# Reshaping a minibinder for a Saccharospirillum acetyltransferase

The starting design was a 67-residue minibinder set against the strands, loops and a nearby helix of ribosomal protein S18-alanine N-acetyltransferase from Saccharospirillum. All structures and outcomes here were predicted by computation, with no experimental test.

Target: MMHLTPADSRMLDRVRRIDLSAGLHPWPETALVRALQAGELQLATVGNETLGFLVSQAVLDETTLMHLAVAGEHQRQGWGWQMMQGWVEQQRRAGQQRLLLEVRTTNQAAISLYRSLGFDTVGQRRGYYVSPDDVEDALVMALTLSPTGSDPNGVGA

Starting binder: MTLLEQIKARFGLTDAEIEEVVDNLLDESDEPYYRLSPTGTNGPDIEPINYLIVSRERLEALREELR

Backbone model:
């Protein structure tokens, strides 16, 4: 039902509105424009409704989630989880070996979401996110994708 | 596309500039992953999306390639 589809620059105003409604750390417009121009921004849609978007960037066989936003009116309905699941499966089908993200250490809701998808902490960075009133540490989290099957009890199934 | 080609395409850096950034990142810390940016800073002033996340192993391989 939910689809992830690449957006183009005509979607800038919609993406900006979603980002501003979604949380405390919207990207500047220039970053959204760059993501749209590079084909790195995907919309999450159900029917005619845009629920949110994500930006991800591949480096060789690893892809980093750069940004994820659920529109304010659609939040707390499980769409963040579904967007992440869809993105993980998309990357697995593309042959990626590992997914990465950075998240503020204080963002417990996002960290819990990522751990429930199998992401683990692989690093931490001090003073990584700067705002006028605060400096925050970041976690680096990773998910290793295993398309070859590493289930020893599943042989012959 | 190689990591070197991707860095050049994204940031427009020369081989010498890339070597210096990679040397600085690897020499200054022992991290599993790094932000690679054109400004040479690993600090909080990097604009969103204006960096790549690269593993230490891949940076070490890139340094060897550039030698």
């Amino acid at each position: 039902m939910m689809h992830l589809t690449p957006a183009d620059s005509r979607m800038l105003d919609r993406v900006r509105r979603i980002d501003l409604s979604a949380g405390l750390h919207p990207w500047p417009e220039t970053a959204l424009v760059r993501a749209l121009q590079a084909g790195e921004l995907q919309l999450a849609t159900v029917g005619n409704e845009t629920l949110g978007f994500l930006v991800s960037q591949a480096v060789l066989d690893e892809t980093t989630l750069m940004h994820l936003a659920v529109a304010g009116e659609h939040q707390r309905q499980g769409w963040g989880w579904q967007m992440m699941q869809g993105w993980v499966e998309q990357q697995r089908r593309a042959g990626q070996q590992r997914l990465l993200l950075e998240v503020r250490t204080t963002n417990q809701a996002a960290i819990s979401l990522y751990r429930s998808l199998g992401f683990d902490t692989v690093g931490q960075r001090r003073g990584y996110y700067v705002s006028p009133d605060d400096v925050e540490d970041a976690l680096v989290m990773a998910l290793t994708l295993s398309p070859t099957g590493s289930d020893p009890n599943g042989v012959g199934a | 596309m190689t990591l070197l080609e991707q860095i050049k395409a994204r940031f427009g850096l020369t081989d010498a500039e890339i070597e210096e950034v990679v040397d600085n990142l690897l020499d200054e810390s022992d991290e599993p992953y790094y932000r690679l940016s054109p400004t040479g800073t690993n600090g909080p002033d990097i604009e969103p999306i204006n960096y790549l996340i690269v593993s230490r192993e891949r940076l070490e391989a890139l340094r060897e390639e550039l030698r």

On the binder's first strand, Y33 lay against target L100, V122 and V140, while R35 formed a salt bridge with target E102. Binder loop residues P48 and I49 met target W27, and Y51 rested on target M66. The second strand and the first and third helices gathered around the target stretch from Q57 to T64.

Each trial made replacements in the current lead, the best design so far, and only improvements were carried forward.

## Trial 1: P32->Y and Y34->D

P32->Y and Y34->D were predicted to weaken binding. Loop position 32 traded glancing contact with target V122 and G123 for a brush with R98. On the first strand, D34 gained a salt bridge to target R125 and Y33 a hydrogen bond to target E62, gains that left the decline unexplained.

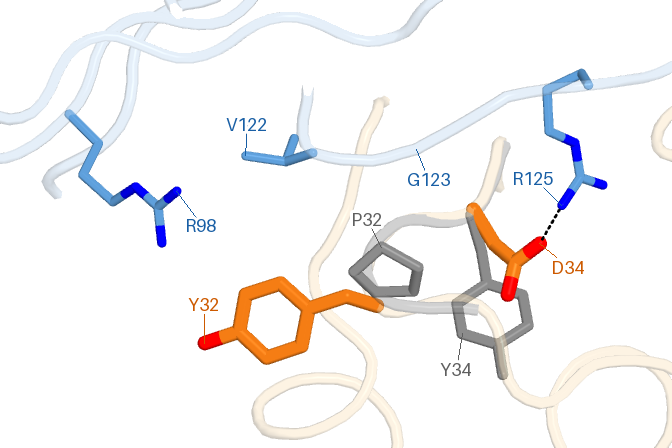
P32->Y and Y34->D, with old side chains in gray, new ones in orange, and target R98, V122, G123 and R125 in blue. Each close-up shows one of several predicted models, with close polar atoms joined by dashes; only those that persist from model to model count as bonds in the text.

## Trial 2: M1->A and R58->V

The calculation disfavored M1->A with R58->V. In the third helix, arginine had lain against target L60 and paired with acidic D61 and E62, whereas valine only grazed that patch. Position 1 lost a faint contact, and binder Q6 its hydrogen bond to target A58. New contacts elsewhere apparently did not compensate.

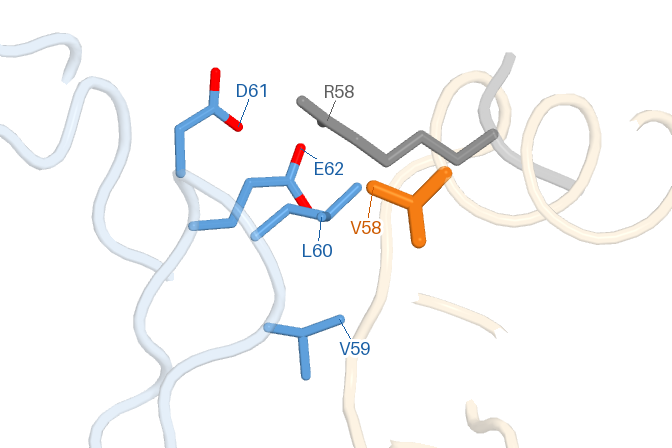
R58->V beside target V59, L60, D61 and E62.

## Trial 3: T2->V and L3->I

Predicted binding was reduced by T2->V and L3->I. Position 2 still skimmed target L60, while isoleucine in the first helix sat more fully against target V59 and L60. The contacts offered no clear cause.

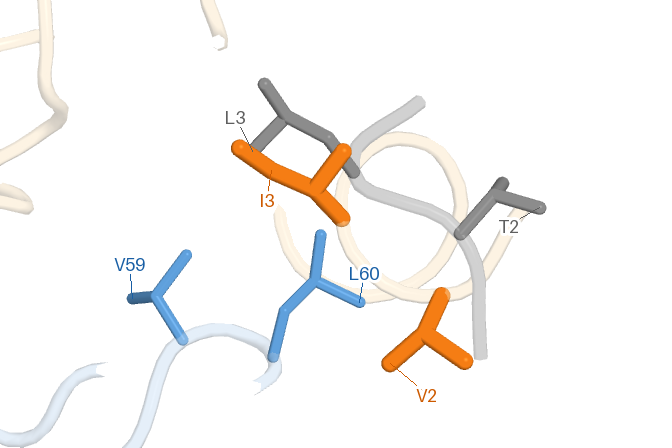
T2->V and L3->I near target V59 and L60.

## Trial 4: E47->I and Y51->H

With E47->I and Y51->H, the modelled interaction got weaker. Isoleucine could not keep the salt bridge to target R34, and histidine stayed on target M66 without tyrosine's hydrogen bond to target E102. Either loss from this loop may have mattered.

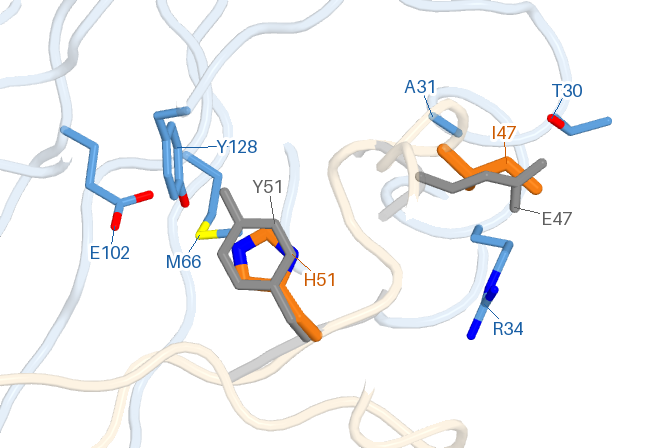
E47->I and Y51->H with target R34, M66 and E102.

## Trial 5: Q6->L, E31->A and E47->N

Together, Q6->L, E31->A and E47->N were predicted to be damaging. Leucine in the first helix still met target V59, but its side chain could not hydrogen-bond to the A58 backbone. Neutral N47 gave up the salt bridge to target R34, another plausible cost. Position 31 had no stable contact either way.

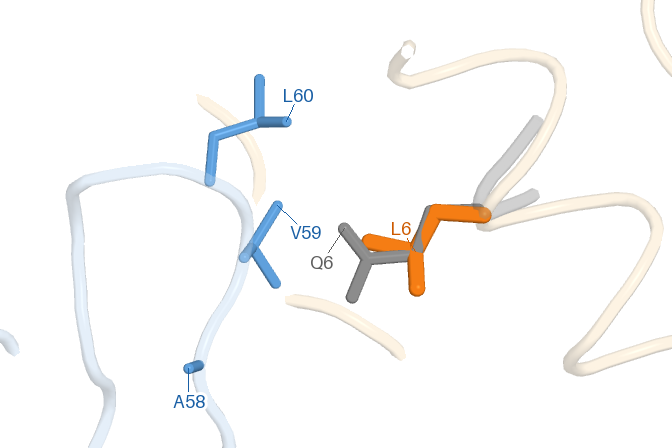
Q6->L beside target A58, V59 and L60.

## Trial 6: P38->K and I49->G

P38->K and I49->G were predicted to strengthen binding, and both entered the current lead. Loop position 38 held no lasting contact before or after. I49 had nestled against target W27, A31, R34 and A35, while glycine merely brushed target W27, Q57 and M66. Its flexibility may have let the loop settle better, though neither replacement was tried alone.

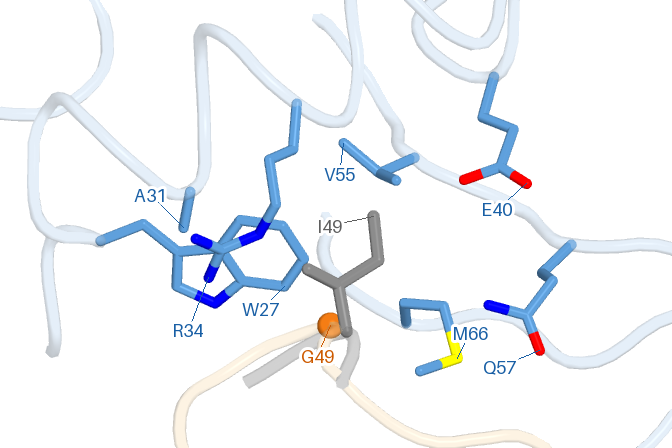
I49->G among target W27, A31, R34, Q57 and M66.

## Trial 7: N50->Q and Y51->M

N50->Q with Y51->M reduced predicted binding. Position 50 stayed against target R34. Methionine preserved the contact with target M66 and a backbone hydrogen bond to target Q57, but lacked the hydroxyl to bond with target E102, a possible cause.

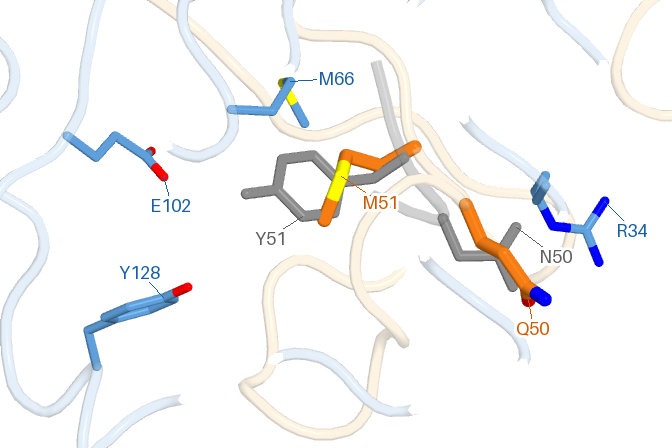
N50->Q and Y51->M with target R34, M66 and E102.

## Trial 8: Y51->R and L52->F

The modelled interaction got far weaker with Y51->R and L52->F. Arginine remained on target M66 but hydrogen-bonded to Y128 instead of E102, while F52 kept leucine's target partners, Q57 and V59. Binder D45 also engaged target Y128, and binder E47 lost its salt bridge, suggesting an unhelpful rearrangement of the loop.

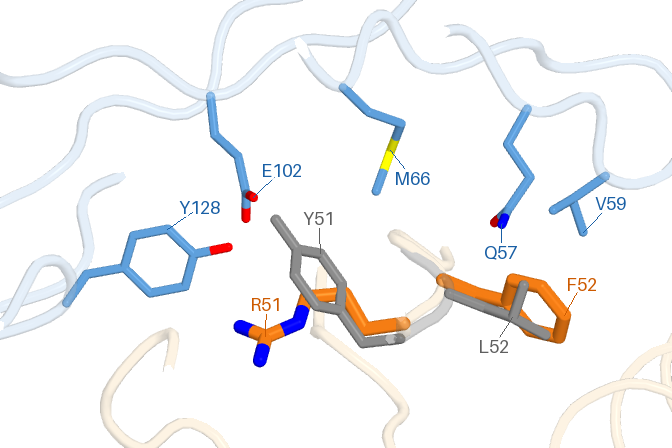
Y51->R and L52->F with target Q57, V59, M66, E102 and Y128.

## Trial 9: D30->P and T41->V

Predicted binding was essentially unchanged by D30->P and T41->V, so neither was kept. These loop positions had no persistent contact with the target in either form.

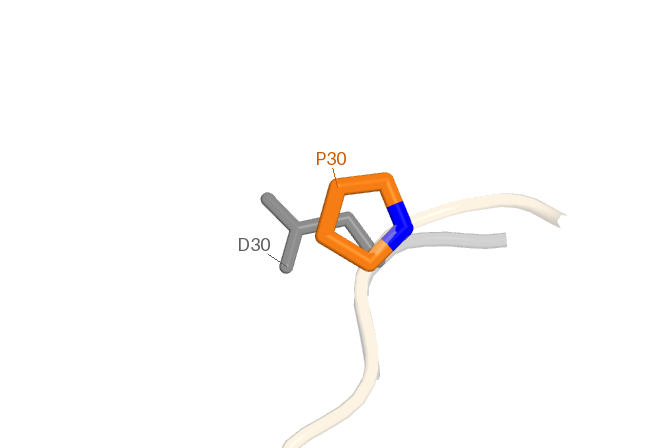
D30->P, with no target residue near enough to draw.

## Trial 10: L3->Q and Y51->G

L3->Q and Y51->G were strongly disfavored by the calculation. Glutamine settled against target A58, V59 and L60, hydrogen-bonding to the L60 backbone, while binder Q6 lost its hold nearby. Glycine surrendered the bonds to target Q57 and E102 and scarcely reached M66. Removing the ring probably outweighed the gains.

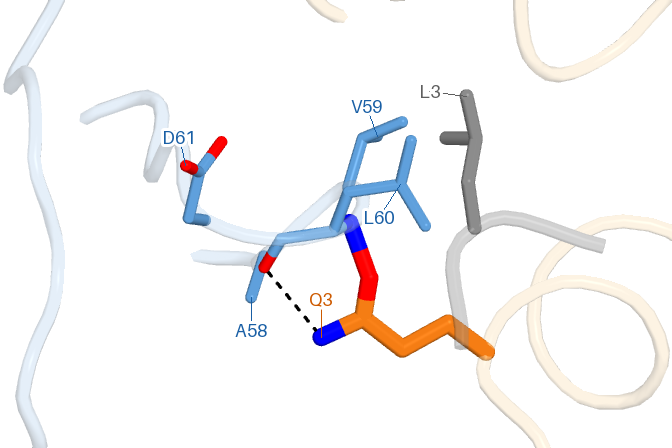
L3->Q near target A58, V59 and L60, with the old binder overlaid on the new pose.

## Trial 11: Q6->Y and N42->Y

Q6->Y and N42->Y were predicted to be tolerated, and the current lead stood. Y6 stayed on target V59 without the bond to A58, and loop residue Y42 leaned on target R125 where asparagine had hydrogen-bonded. Binder R10 also lost its salt bridge to target E40, with no evident net cost.

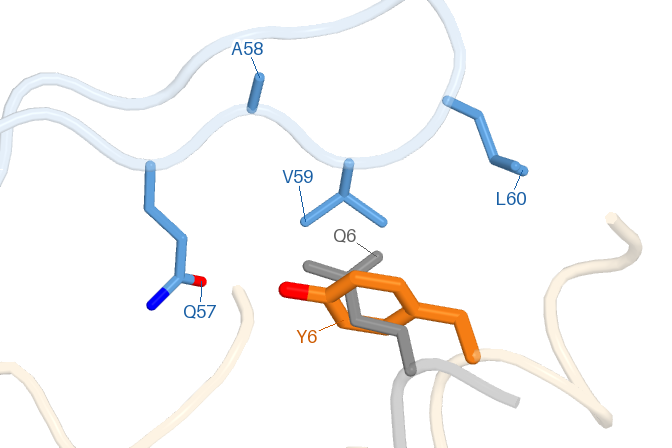
Q6->Y beside target Q57, A58, V59 and L60.

## Trial 12: N24->A and R58->T

Predicted binding fell with N24->A and R58->T. Position 24, in the second helix, never engaged the target steadily. Threonine lost arginine's close fit to target L60 and salt bridge to D61. Elsewhere, binder Q6 left target V59 and binder E31 lost a salt bridge to target R125, so the cost may have been indirect.

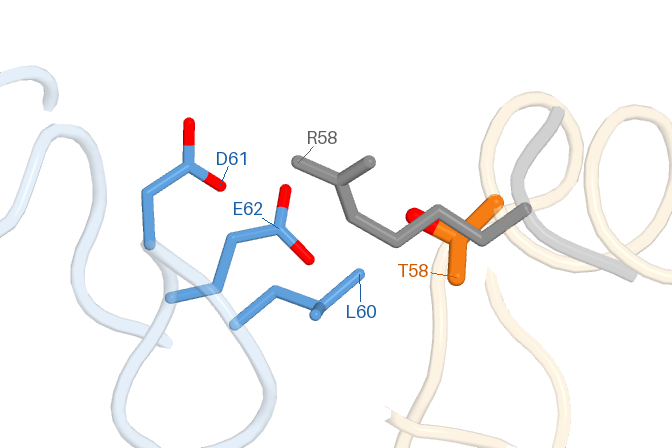
R58->T near target L60, D61 and E62.

## Trial 13: R10->S and L52->M

R10->S and L52->M left predicted binding about the same and were set aside. Serine in the first helix dropped the salt bridge to target E40, and methionine held target V59 but not Q57. A new backbone hydrogen bond from binder P48 to target R34 may have offset any loss.

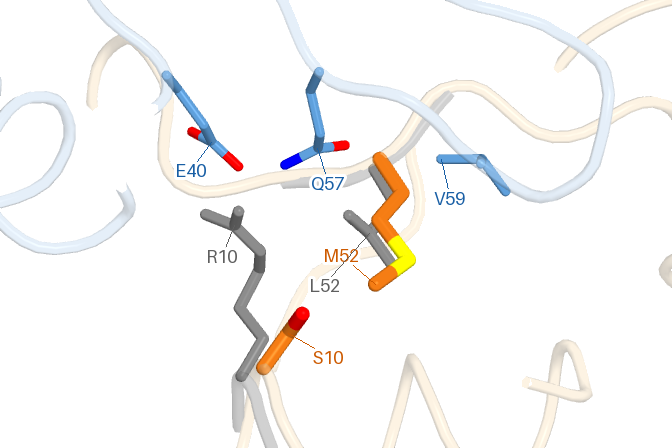
R10->S and L52->M with target E40, Q57 and V59.

## Trial 14: E19->R, L36->V and R58->S

The calculation favored E19->R, L36->V and R58->S, which joined the current lead. Positions 19 (second helix) and 36 (first strand) made no stable target contact. Serine lost the salt bridge to target D61 and only skimmed L60. The contacts did not explain the gain, but R58 appeared dispensable in this combination.

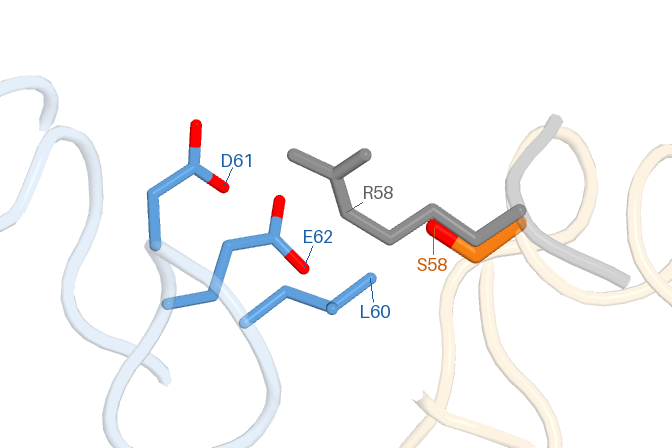
R58->S near target L60, D61 and E62.

## Trial 15: R10->K and I53->V

R10->K and I53->V were predicted to be advantageous and were carried forward. Lysine exchanged the salt bridge to target E40 for light contact with target R34 and Q57. On the second strand, valine still rested on target T64. The smaller branched side chain may have fitted better, but its contribution was not isolated.

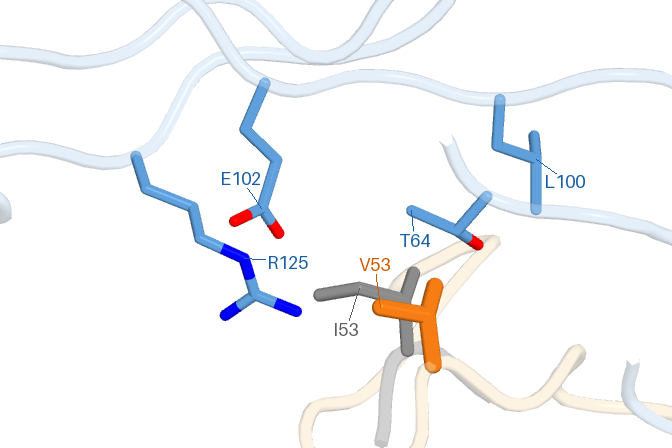
I53->V among target T64, L100, E102 and R125.

## Trial 16: L3->R and Y51->P

L3->R with Y51->P was predicted to be severely damaging, and the binder could not be placed reliably. L3 had only grazed the target. Y51, though no longer bonded to target E102 in the current lead, had covered target M66 and made a backbone hydrogen bond to Q57. Proline, lacking both an aromatic ring and a backbone NH, may have disrupted that arrangement.

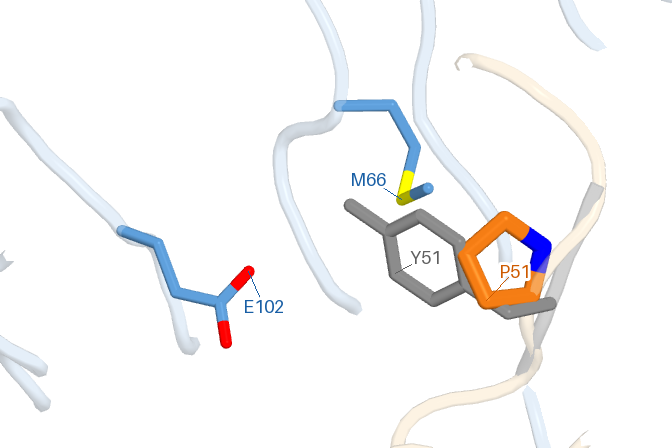
Y51->P beside target M66 and E102.

## Trial 17: N50->D and L52->F

The modelled interaction weakened with N50->D and L52->F. Position 50 still met target R34, and position 52 target Q57 and V59. Binder Q6 left target V59 and gained a bond to the L60 backbone, hinting that the bulkier phenylalanine crowded it.

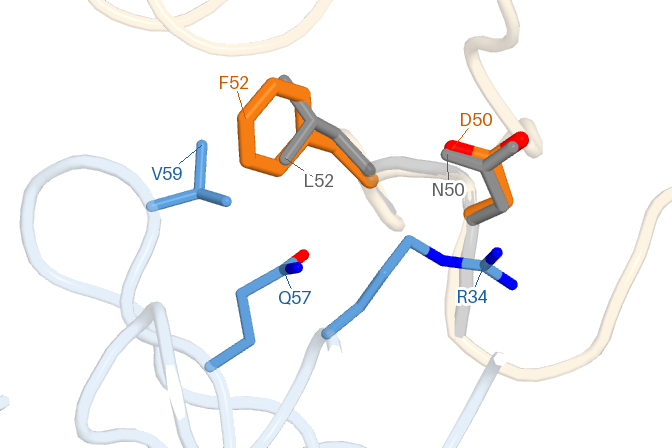
N50->D and L52->F with target R34, Q57 and V59.

## Trial 18: L3->E, K10->M and Y51->F

Predicted binding dropped sharply with L3->E, K10->M and Y51->F, and no dependable pose emerged. L3 and K10 had touched the target only lightly. Phenylalanine kept the ring that had covered target M66, so the missing hydroxyl was one suspect, and the added negative charge on the first helix another.

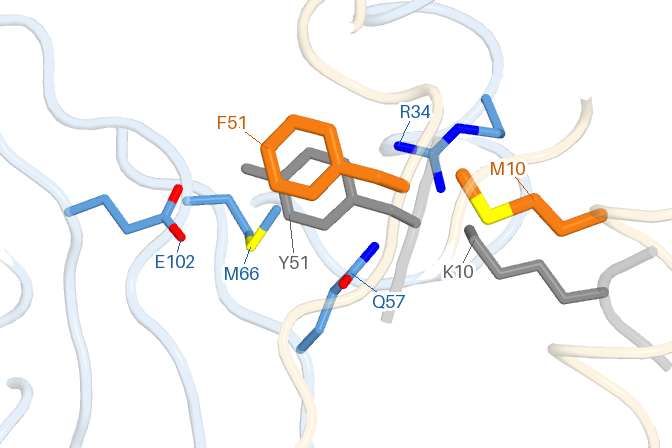
K10->M and Y51->F with target R34, Q57, M66 and E102.

## Trial 19: K10->T, E47->Q and L52->N

The calculation heavily disfavored K10->T, E47->Q and L52->N, leaving the binder's placement uncertain. K10's contacts had been faint, but E47 had paired with target R34 and hydrogen-bonded to T30 and the A31 backbone. Removing its charge, or making position 52 polar beside hydrophobic target V59, could have contributed.

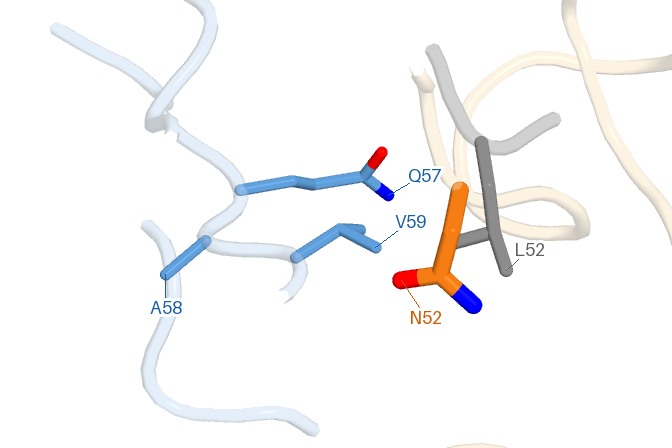
L52->N beside target Q57, A58 and V59.

## The final design

The best design came from trial 15 and carried R10->K, E19->R, L36->V, P38->K, I49->G, I53->V and R58->S. Its predicted binding was far better than at the start, and its interface was modelled with confidence.

Final binder: MTLLEQIKAKFGLTDAEIREVVDNLLDESDEPYYRVSKTGTNGPDIEPGNYLVVSRESLEALREELR

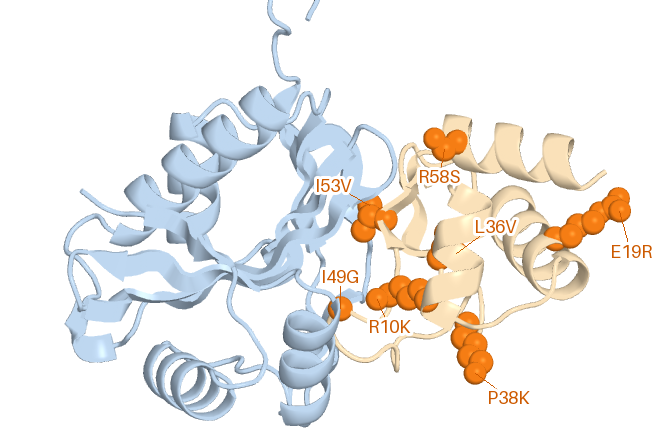
The final complex, with the target in pale blue, the binder in pale orange and side chains that differ from the start as orange spheres.

## What this target wants from a binder

The predictions favored a binder loop with acidic E47 facing target R34, P48 against target W27 and P28, N50 against target R34, and Y51 over target M66. Glycine at 49 was favored alongside lysine at 38. The second strand suited aliphatic side chains, with L52 on target Q57 and V59 (methionine was tolerated in one pairing) and V53 on target T64.

Binder Q6 hydrogen-bonded to target A58, and acidic E31 paired with target R125. Aromatic Y33 engaged target R98, L100, V122 and R125, while basic R35 met target E102 and Y128, though these last two binder residues were never varied. Salt bridges from binder positions 10 and 58 appeared optional.

The calculations argued against replacing binder Y51, neutralizing E47, or putting phenylalanine or asparagine at 52. Every trial that altered binder L3 also lost ground. Because replacements always came in groups, these preferences remain inferences.